# Edits to a minibinder against the chicken class II B-L beta chain

The target was the Ig-like C1-type domain of the class II histocompatibility antigen B-L beta chain from *Gallus gallus*.

Target sequence: PKVRIFALQSGSLPQTDRLACYVTGFYPPEIEVKWFQNGQEETERVVSTDVIQNGDWTYQVLVVLEISPRHGDSYVCQVEHTSLQQPIT

Starting minibinder sequence: SVNYEGMSPAEKKREMGKERLMYEVIDNAMDILNFYRWIRKYEKKIKKLEKKGTKKAKKEIKKLKKQIKLLEGVIFELKGQIKSYLLIIAQ

Co-folded model of the target and the binder:
Amino acid sequence: PKVRIFALQSGSLPQTDRLACYVTGFYPPEIEVKWFQNGQEETERVVSTDVIQNGDWTYQVLVVLEISPRHGDSYVCQVEHTSLQQPIT
Amino acid sequence: SVNYEGMSPAEKKREMGKERLMYEVIDNAMDILNFYRWIRKYEKKIKKLEKKGTKKAKKEIKKLKKQIKLLEGVIFELKGQIKSYLLIIAQ
């Protein structure tokens, strides 16, 4: 799987208020994508798309974390899939 | 492609940086195209669900519309990044 992370801004302020983890190129469609803030898994501020087929029989998903940016905060998107021996972070 | 022959070390570093930004522009453009395809798939699904008219179908439509807004937000950001990268490359 290929992983890209995007910093997103809401319309009223120019600061980042969301992080998107975009995962592509995986098969089968079963995948686990988690966001961690400072080593703690976030679940309630996470919104995702469905896992959807790309036109080449691979799948993709977008997982978005709502954040309140603070100096020194650490964010990690972790991807687990049967094709990986180790999670991607 | 960029020919680095005859450039100073500073000129080479600047041109290598521009080349890397151009790869980022291409990656962003490809992702934007894929996100539009994704939105079209959701829009087709929504039209199919609107014909059903059930309470369950209406709930699914609301979920898909929320996901479309997430995709549109990423598209907006990627377009902004492309514009910023192209301005840097043009310098």
């Amino acid at each position: 799987p290929k992983v890209r992370i995007f910093a997103l801004q809401s319309g009223s302020l120019p600061q980042t208020d969301r992080l998107a983890c975009y995962v592509t190129g995986f098969y089968p469609p079963e995948i686990e994508v988690k966001w961690f803030q400072n080593g703690q898994e976030e679940t309630e501020r996470v919104v995702s798309t469905d896992v959807i087929q790309n036109g080449d029989w691979t799948y993709q998903v977008l997982v978005v974390l709502e954040i309140s940016p603070r100096h020194g905060d650490s964010y990690v998107c972790q991807v687990e899939h049967t094709s990986l021996q180790q999670p991607i972070t | 492609s960029v020919n680095y022959e005859g450039m100073s070390p500073a000129e080479k570093k600047r041109e290598m940086g521009k080349e890397r930004l151009m790869y980022e522009v291409i990656d962003n453009a490809m992702d934007i195209l894929n996100f539009y395809r994704w939105i079209r798939k959701y829009e087709k699904k929504i039209k199919k669900l609107e014909k059903k008219g059930t309470k369950k179908a209406k709930k699914e439509i609301k979920k898909l519309k929320k996901q479309i807004k997430l995709l549109e937000g990423v598209i907006f950001e990627l377009k902004g990044q492309i514009k910023s990268y192209l301005l840097i490359i043009a310098q």

All structures were computed, and every statement about binding is a prediction drawn from a modelled interface, not a measurement.

## N28Y/Q67E/E77D/S84A

The N28Y/Q67E/E77D/S84A variant was predicted to engage the target about as strongly as its parent, the starting design, and was not retained. In binder helix 3, Y28 traded a hydrogen bond to target R4 for packing against R4 and F6. In helix 4, E67 lost glutamine's hydrogen bond to the backbone of target D50 and placed a negative charge near that aspartate. Gains and losses may have cancelled.

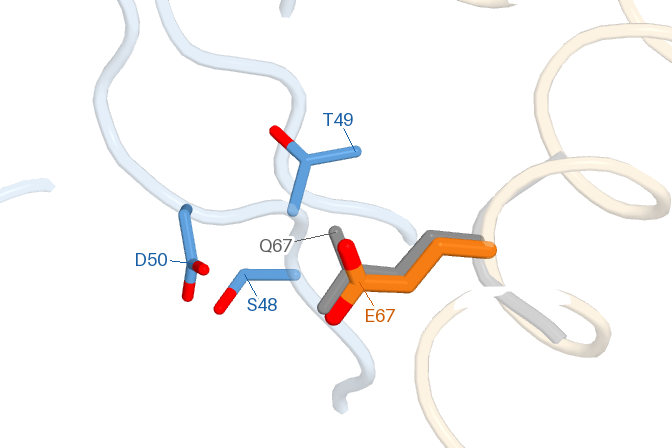
Q67E, with the old side chain in gray, the new in orange, and target S48, T49 and D50 in blue. These views use one predicted model apiece and draw its polar contacts as dashes; the discussion ignores those that don't recur across predictions.

## W38L/Y42L

The W38L/Y42L variant was modelled to bind far less tightly than the parent and was discarded. In helix 3, W38 had covered target Y22, T49, I52, Q60, V61 and L62, while Y42 had hydrogen-bonded to the backbone of target D50. Leucine may have fitted the tryptophan's broad patch poorly, but the variant could not be placed reliably, leaving its contacts unknown.

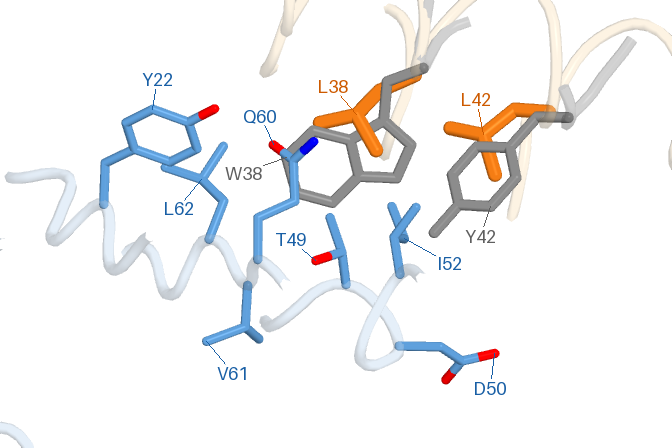
W38L/Y42L beside target Y22, T49, D50, I52, Q60 and L62.

## N3E/N34G/W38M

The N3E/N34G/W38M variant showed essentially unchanged predicted binding, and the parent was kept. Binder N34 had hydrogen-bonded to target Y22 and Q60, but this variant docked differently, with no edited residue in steady contact. The contacts did not explain why losing N34 and W38 was tolerated.

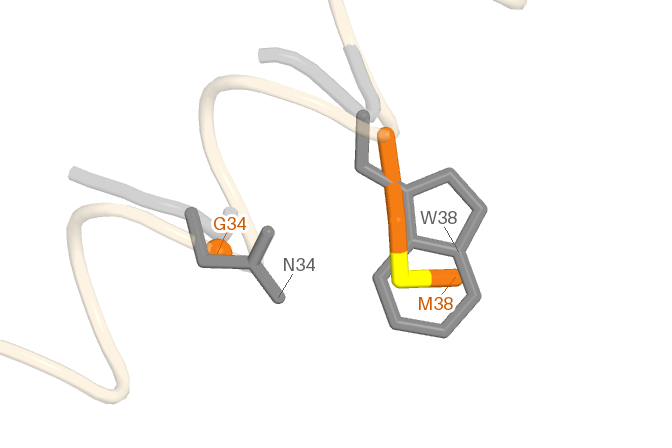
W38M and N34G, with the parent superimposed on the new pose.

## G6M/N28W/E77D

In silico, G6M/N28W/E77D slightly raised predicted affinity, and this variant became the parent. The shorter D77 stayed against target L8 and gained a salt bridge with R18. Binder W28 exchanged the hydrogen bond to target R4 for aromatic packing against F6, while binder D27 formed a salt bridge with that arginine. M6, in helix 1, made no steady contact. The added charge pairing and packing plausibly helped, although no edit was isolated.

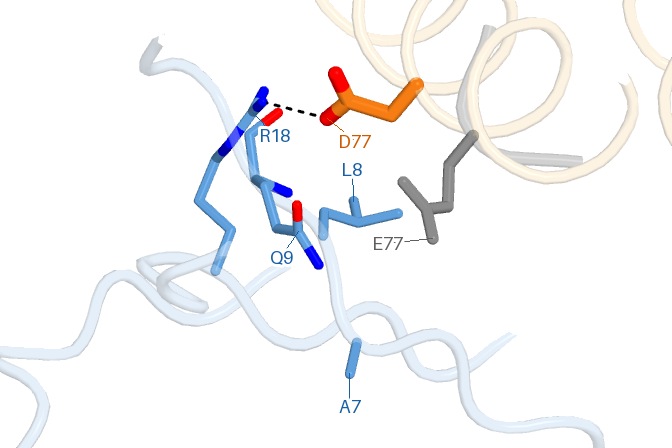
E77D beside target A7, L8, Q9 and R18.

## W38M/Q81M

The W38M/Q81M variant was computed to engage the target less strongly than the parent did and was set aside. Binder M38 still reached target T49, I52 and Q60, but not Y22, V61 or L62. In helix 4, M81 could not reproduce glutamine's hydrogen bond to the backbone of target A7. Either loss could have been responsible.

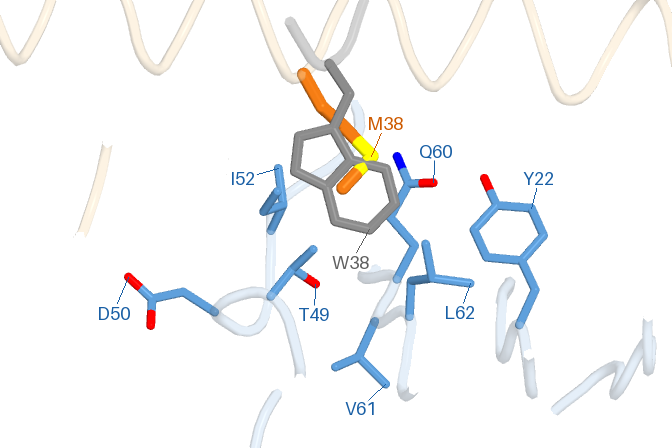
W38M beside target Y22, T49, I52, Q60, V61 and L62.

## A10E/W38M/Y42L/G73S

The A10E/W38M/Y42L/G73S variant was predicted to bind far more tightly than the parent and replaced it. In helix 4, G73 had only grazed target R18, whereas serine hydrogen-bonded to it through both backbone and side chain. Binder M38, L42 and K41 gathered around target I52, and binder F35 reached target L62, which W38 had formerly covered. E10, in helix 2, made no steady contact.

W38M and Y42L had each appeared in less favorable variants, so their effects probably depended on the accompanying edits. The new bonds to target R18 and the repacking around I52 may both have contributed.

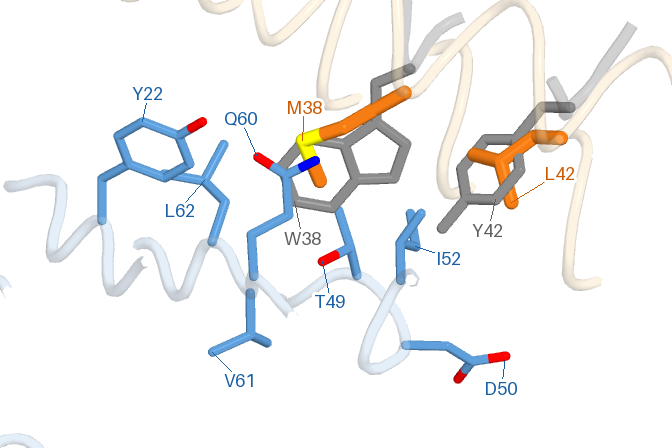
W38M/Y42L beside target Y22, T49, D50, I52, Q60 and L62.

## D31Y/N34V

The D31Y/N34V variant showed about the same modelled binding as the parent and was not adopted. In helix 3, Y31 gave up the salt bridge with target R4 but lay against R4, F6 and Y22. Binder V34 also met target Y22. Added nonpolar contact may have offset the lost charge pair.

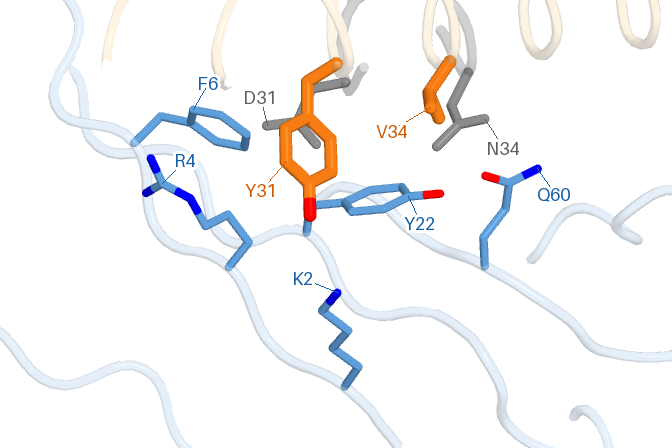
D31Y/N34V beside target R4, F6, Y22 and Q60.

## M38N/Q67W/L70Q

In silico, M38N/Q67W/L70Q sharply lowered expected affinity, and the parent stood. Binder M38 had rested against target T49, I52 and Q60, binder L70 had covered target V47, S48 and V64, and binder Q67 had hydrogen-bonded to target D50. No reliable docked structure emerged, so it could only be inferred that polar amides suited these largely nonpolar patches poorly, or that tryptophan was too bulky.

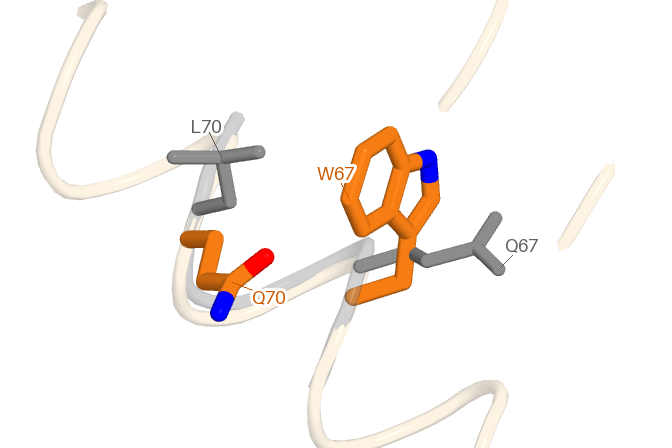
L70Q and Q67W, with the parent superimposed on the new pose.

## W28I/A29S/M30P/D77E

The W28I/A29S/M30P/D77E variant was predicted to engage the target less strongly than the parent did and was dropped. Binder E77 kept the salt bridge with target R18 and added hydrogen bonds to the backbone of Q9 and S10. However, binder D27 lost its salt bridge with target R4, and binder S73 its backbone bond to target R18. Binder I28 only brushed the target, and S29 and P30 made no steady contact. Proline, which lacks a backbone amide hydrogen, may nevertheless have disturbed helix 3.

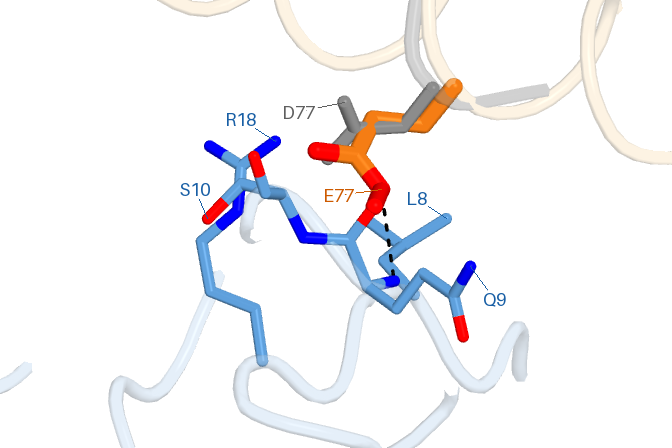
D77E beside target L8, Q9, S10 and R18.

## D31W/K41A/D77N

The D31W/K41A/D77N variant was modelled to bind less tightly than the parent and was not retained. Binder W31 spread over target R4, F6 and Y22, but the salt bridges from binder positions 27 and 31 to that arginine disappeared. Neutral N77 lost the bridge to target R18, and A41 lost lysine's hydrogen bond to the backbone of target Q53. Extra packing apparently did not repay these combined losses.

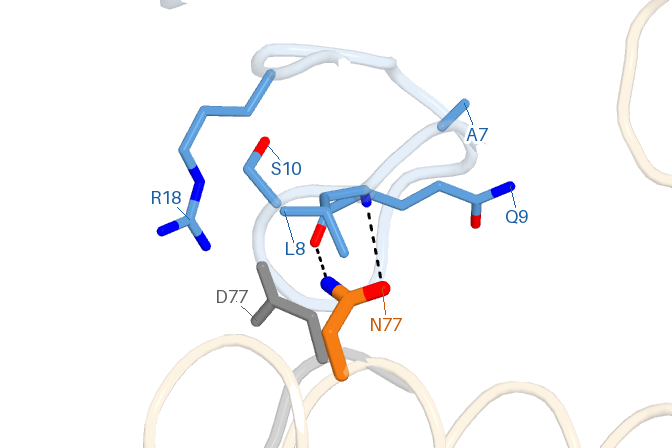
D77N beside target L8, Q9, S10 and R18.

## K41S/Q81V

The K41S/Q81V variant showed reduced predicted binding and was set aside. Binder K41 had lain along target I52 and bonded to the backbone of Q53, while binder Q81 had bonded to the backbone of target A7 and Q9. Both replacements scarcely reached the target, suggesting that these positions needed length as well as a hydrogen-bond donor.

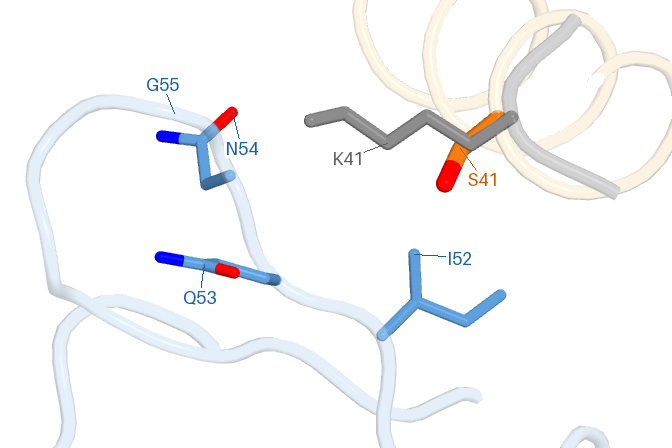
K41S beside target I52, Q53, N54 and G55.

## M38K/Q67K/D77G

In silico, M38K/Q67K/D77G left expected affinity about the same, and the parent was kept. The binder adopted another pose, in which none of the edited residues held steady contact. The result therefore said little about whether the original interface could accept these side chains.

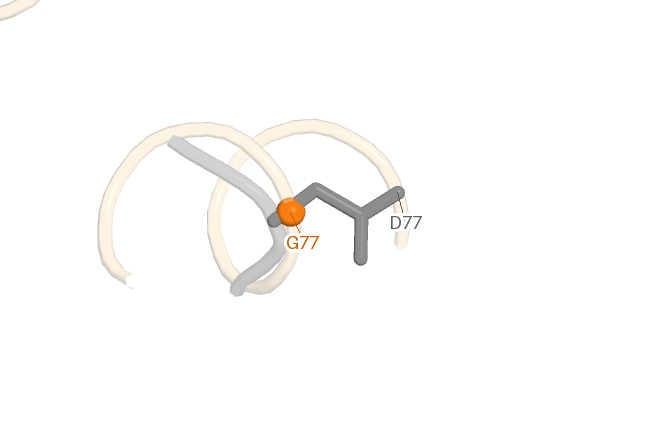
D77G, with the parent superimposed on the new pose.

## K63A/Q81I

The K63A/Q81I variant was computed to engage the target less strongly than the parent did and was discarded. In helix 4, A63 lost the salt bridge with target D50, and nonpolar I81 lost the hydrogen bonds to target A7 and Q9. Both losses were plausible causes.

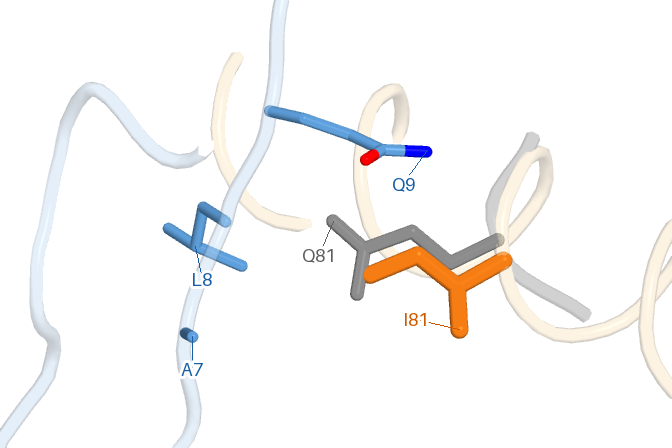
Q81I beside target A7, L8 and Q9.

## K12R/E24D/Q81M

The K12R/E24D/Q81M variant was expected to bind less tightly than the parent and was not adopted. Binder R12 made no steady contact, and shortening binder E24 removed a salt bridge with target R4. Binder M81 leaned on target L8 without bonding to the neighboring backbone. Its long side chain reached the target, which suggested that length could not substitute for glutamine's amide.

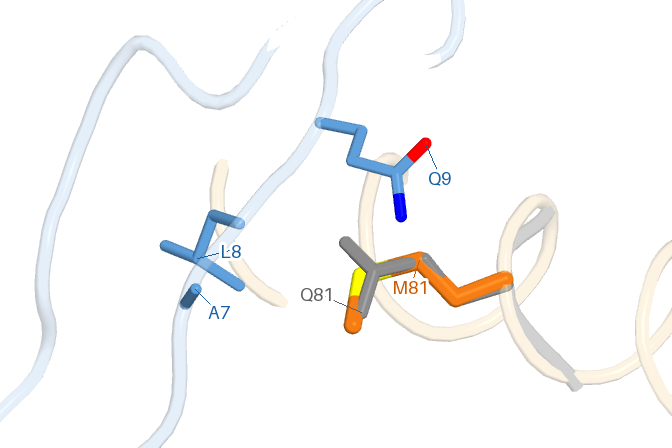
Q81M beside target A7, L8 and Q9.

## E5A/S84E

The E5A/S84E variant showed improved predicted binding and was carried forward. Neither position had previously made steady contact. Binder A5 now sat against target I5 and F6, and binder V2 met target I5, W35 and Y75. Replacing a charged side chain with a small nonpolar one may have let helix 1 settle on this hydrophobic surface. In helix 4, E84 added a hydrogen bond to target Q9, so neither edit could be credited alone.

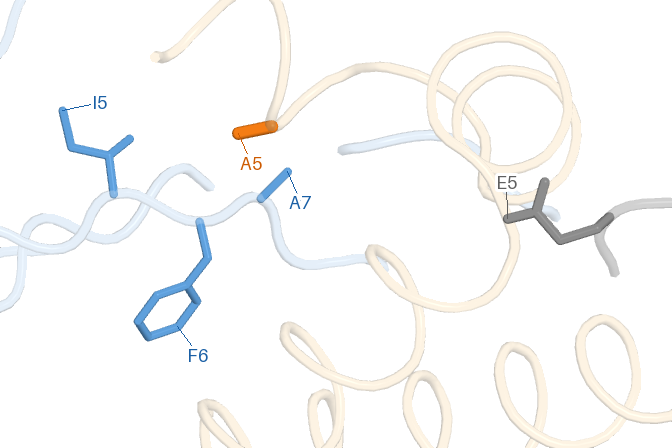
E5A beside target I5, F6 and A7, with the parent superimposed on the new pose.

## G6M/N28W/E77D, A10E/W38M/Y42L/G73S and E5A/S84E combined

The best design overall carried these three sets of edits. Its interface was modelled with confidence, and its predicted binding was far better than that of the starting design.

Final sequence: SVNYAMMSPEEKKREMGKERLMYEVIDWAMDILNFYRMIRKLEKKIKKLEKKGTKKAKKEIKKLKKQIKLLESVIFDLKGQIKEYLLIIAQ

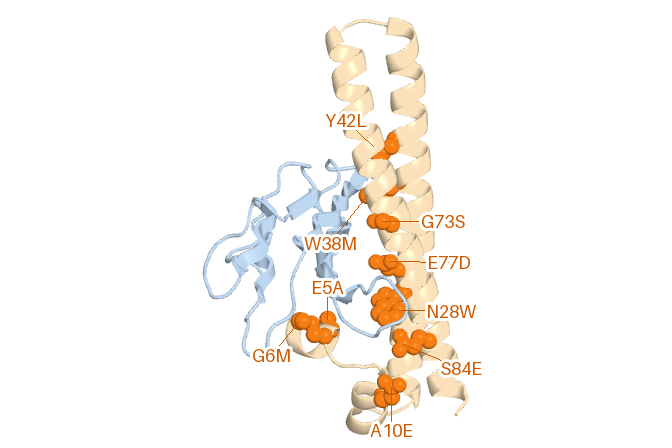
The final complex, with the target in pale blue, the binder in pale orange, and side chains that differ from the start as orange spheres.

The predictions favored nonpolar side chains over the target's exposed strands. Binder V2, a small A5 and M6 covered the region around target I5, L19 and Y75. Binder W28, F35, V74 and L78 covered target F6, L8, Y22 and L62. Binder M38 and L42 met target I52, and binder L70 met target V47 and V64.

Around this packing, the predictions favored complementary polar groups: acidic D27 and D31 facing target R4, S73 and acidic D77 facing target R18, and K63 and Q67 facing target D50. Tyrosine was tolerated at binder position 31 alongside N34V. The long donors K41 and Q81 bonded to the target backbone, and E84 to target Q9. Every variant that replaced Q81 fared worse, although each carried other edits.

The changes to avoid, all inferred from combined edits, were nonpolar replacements for binder Q81, short side chains at position 41, proline within helix 3, and the uncompensated loss of salt bridges. The largest predicted penalties came from changing position 38 to leucine or asparagine together with other residues facing target V47 to I52.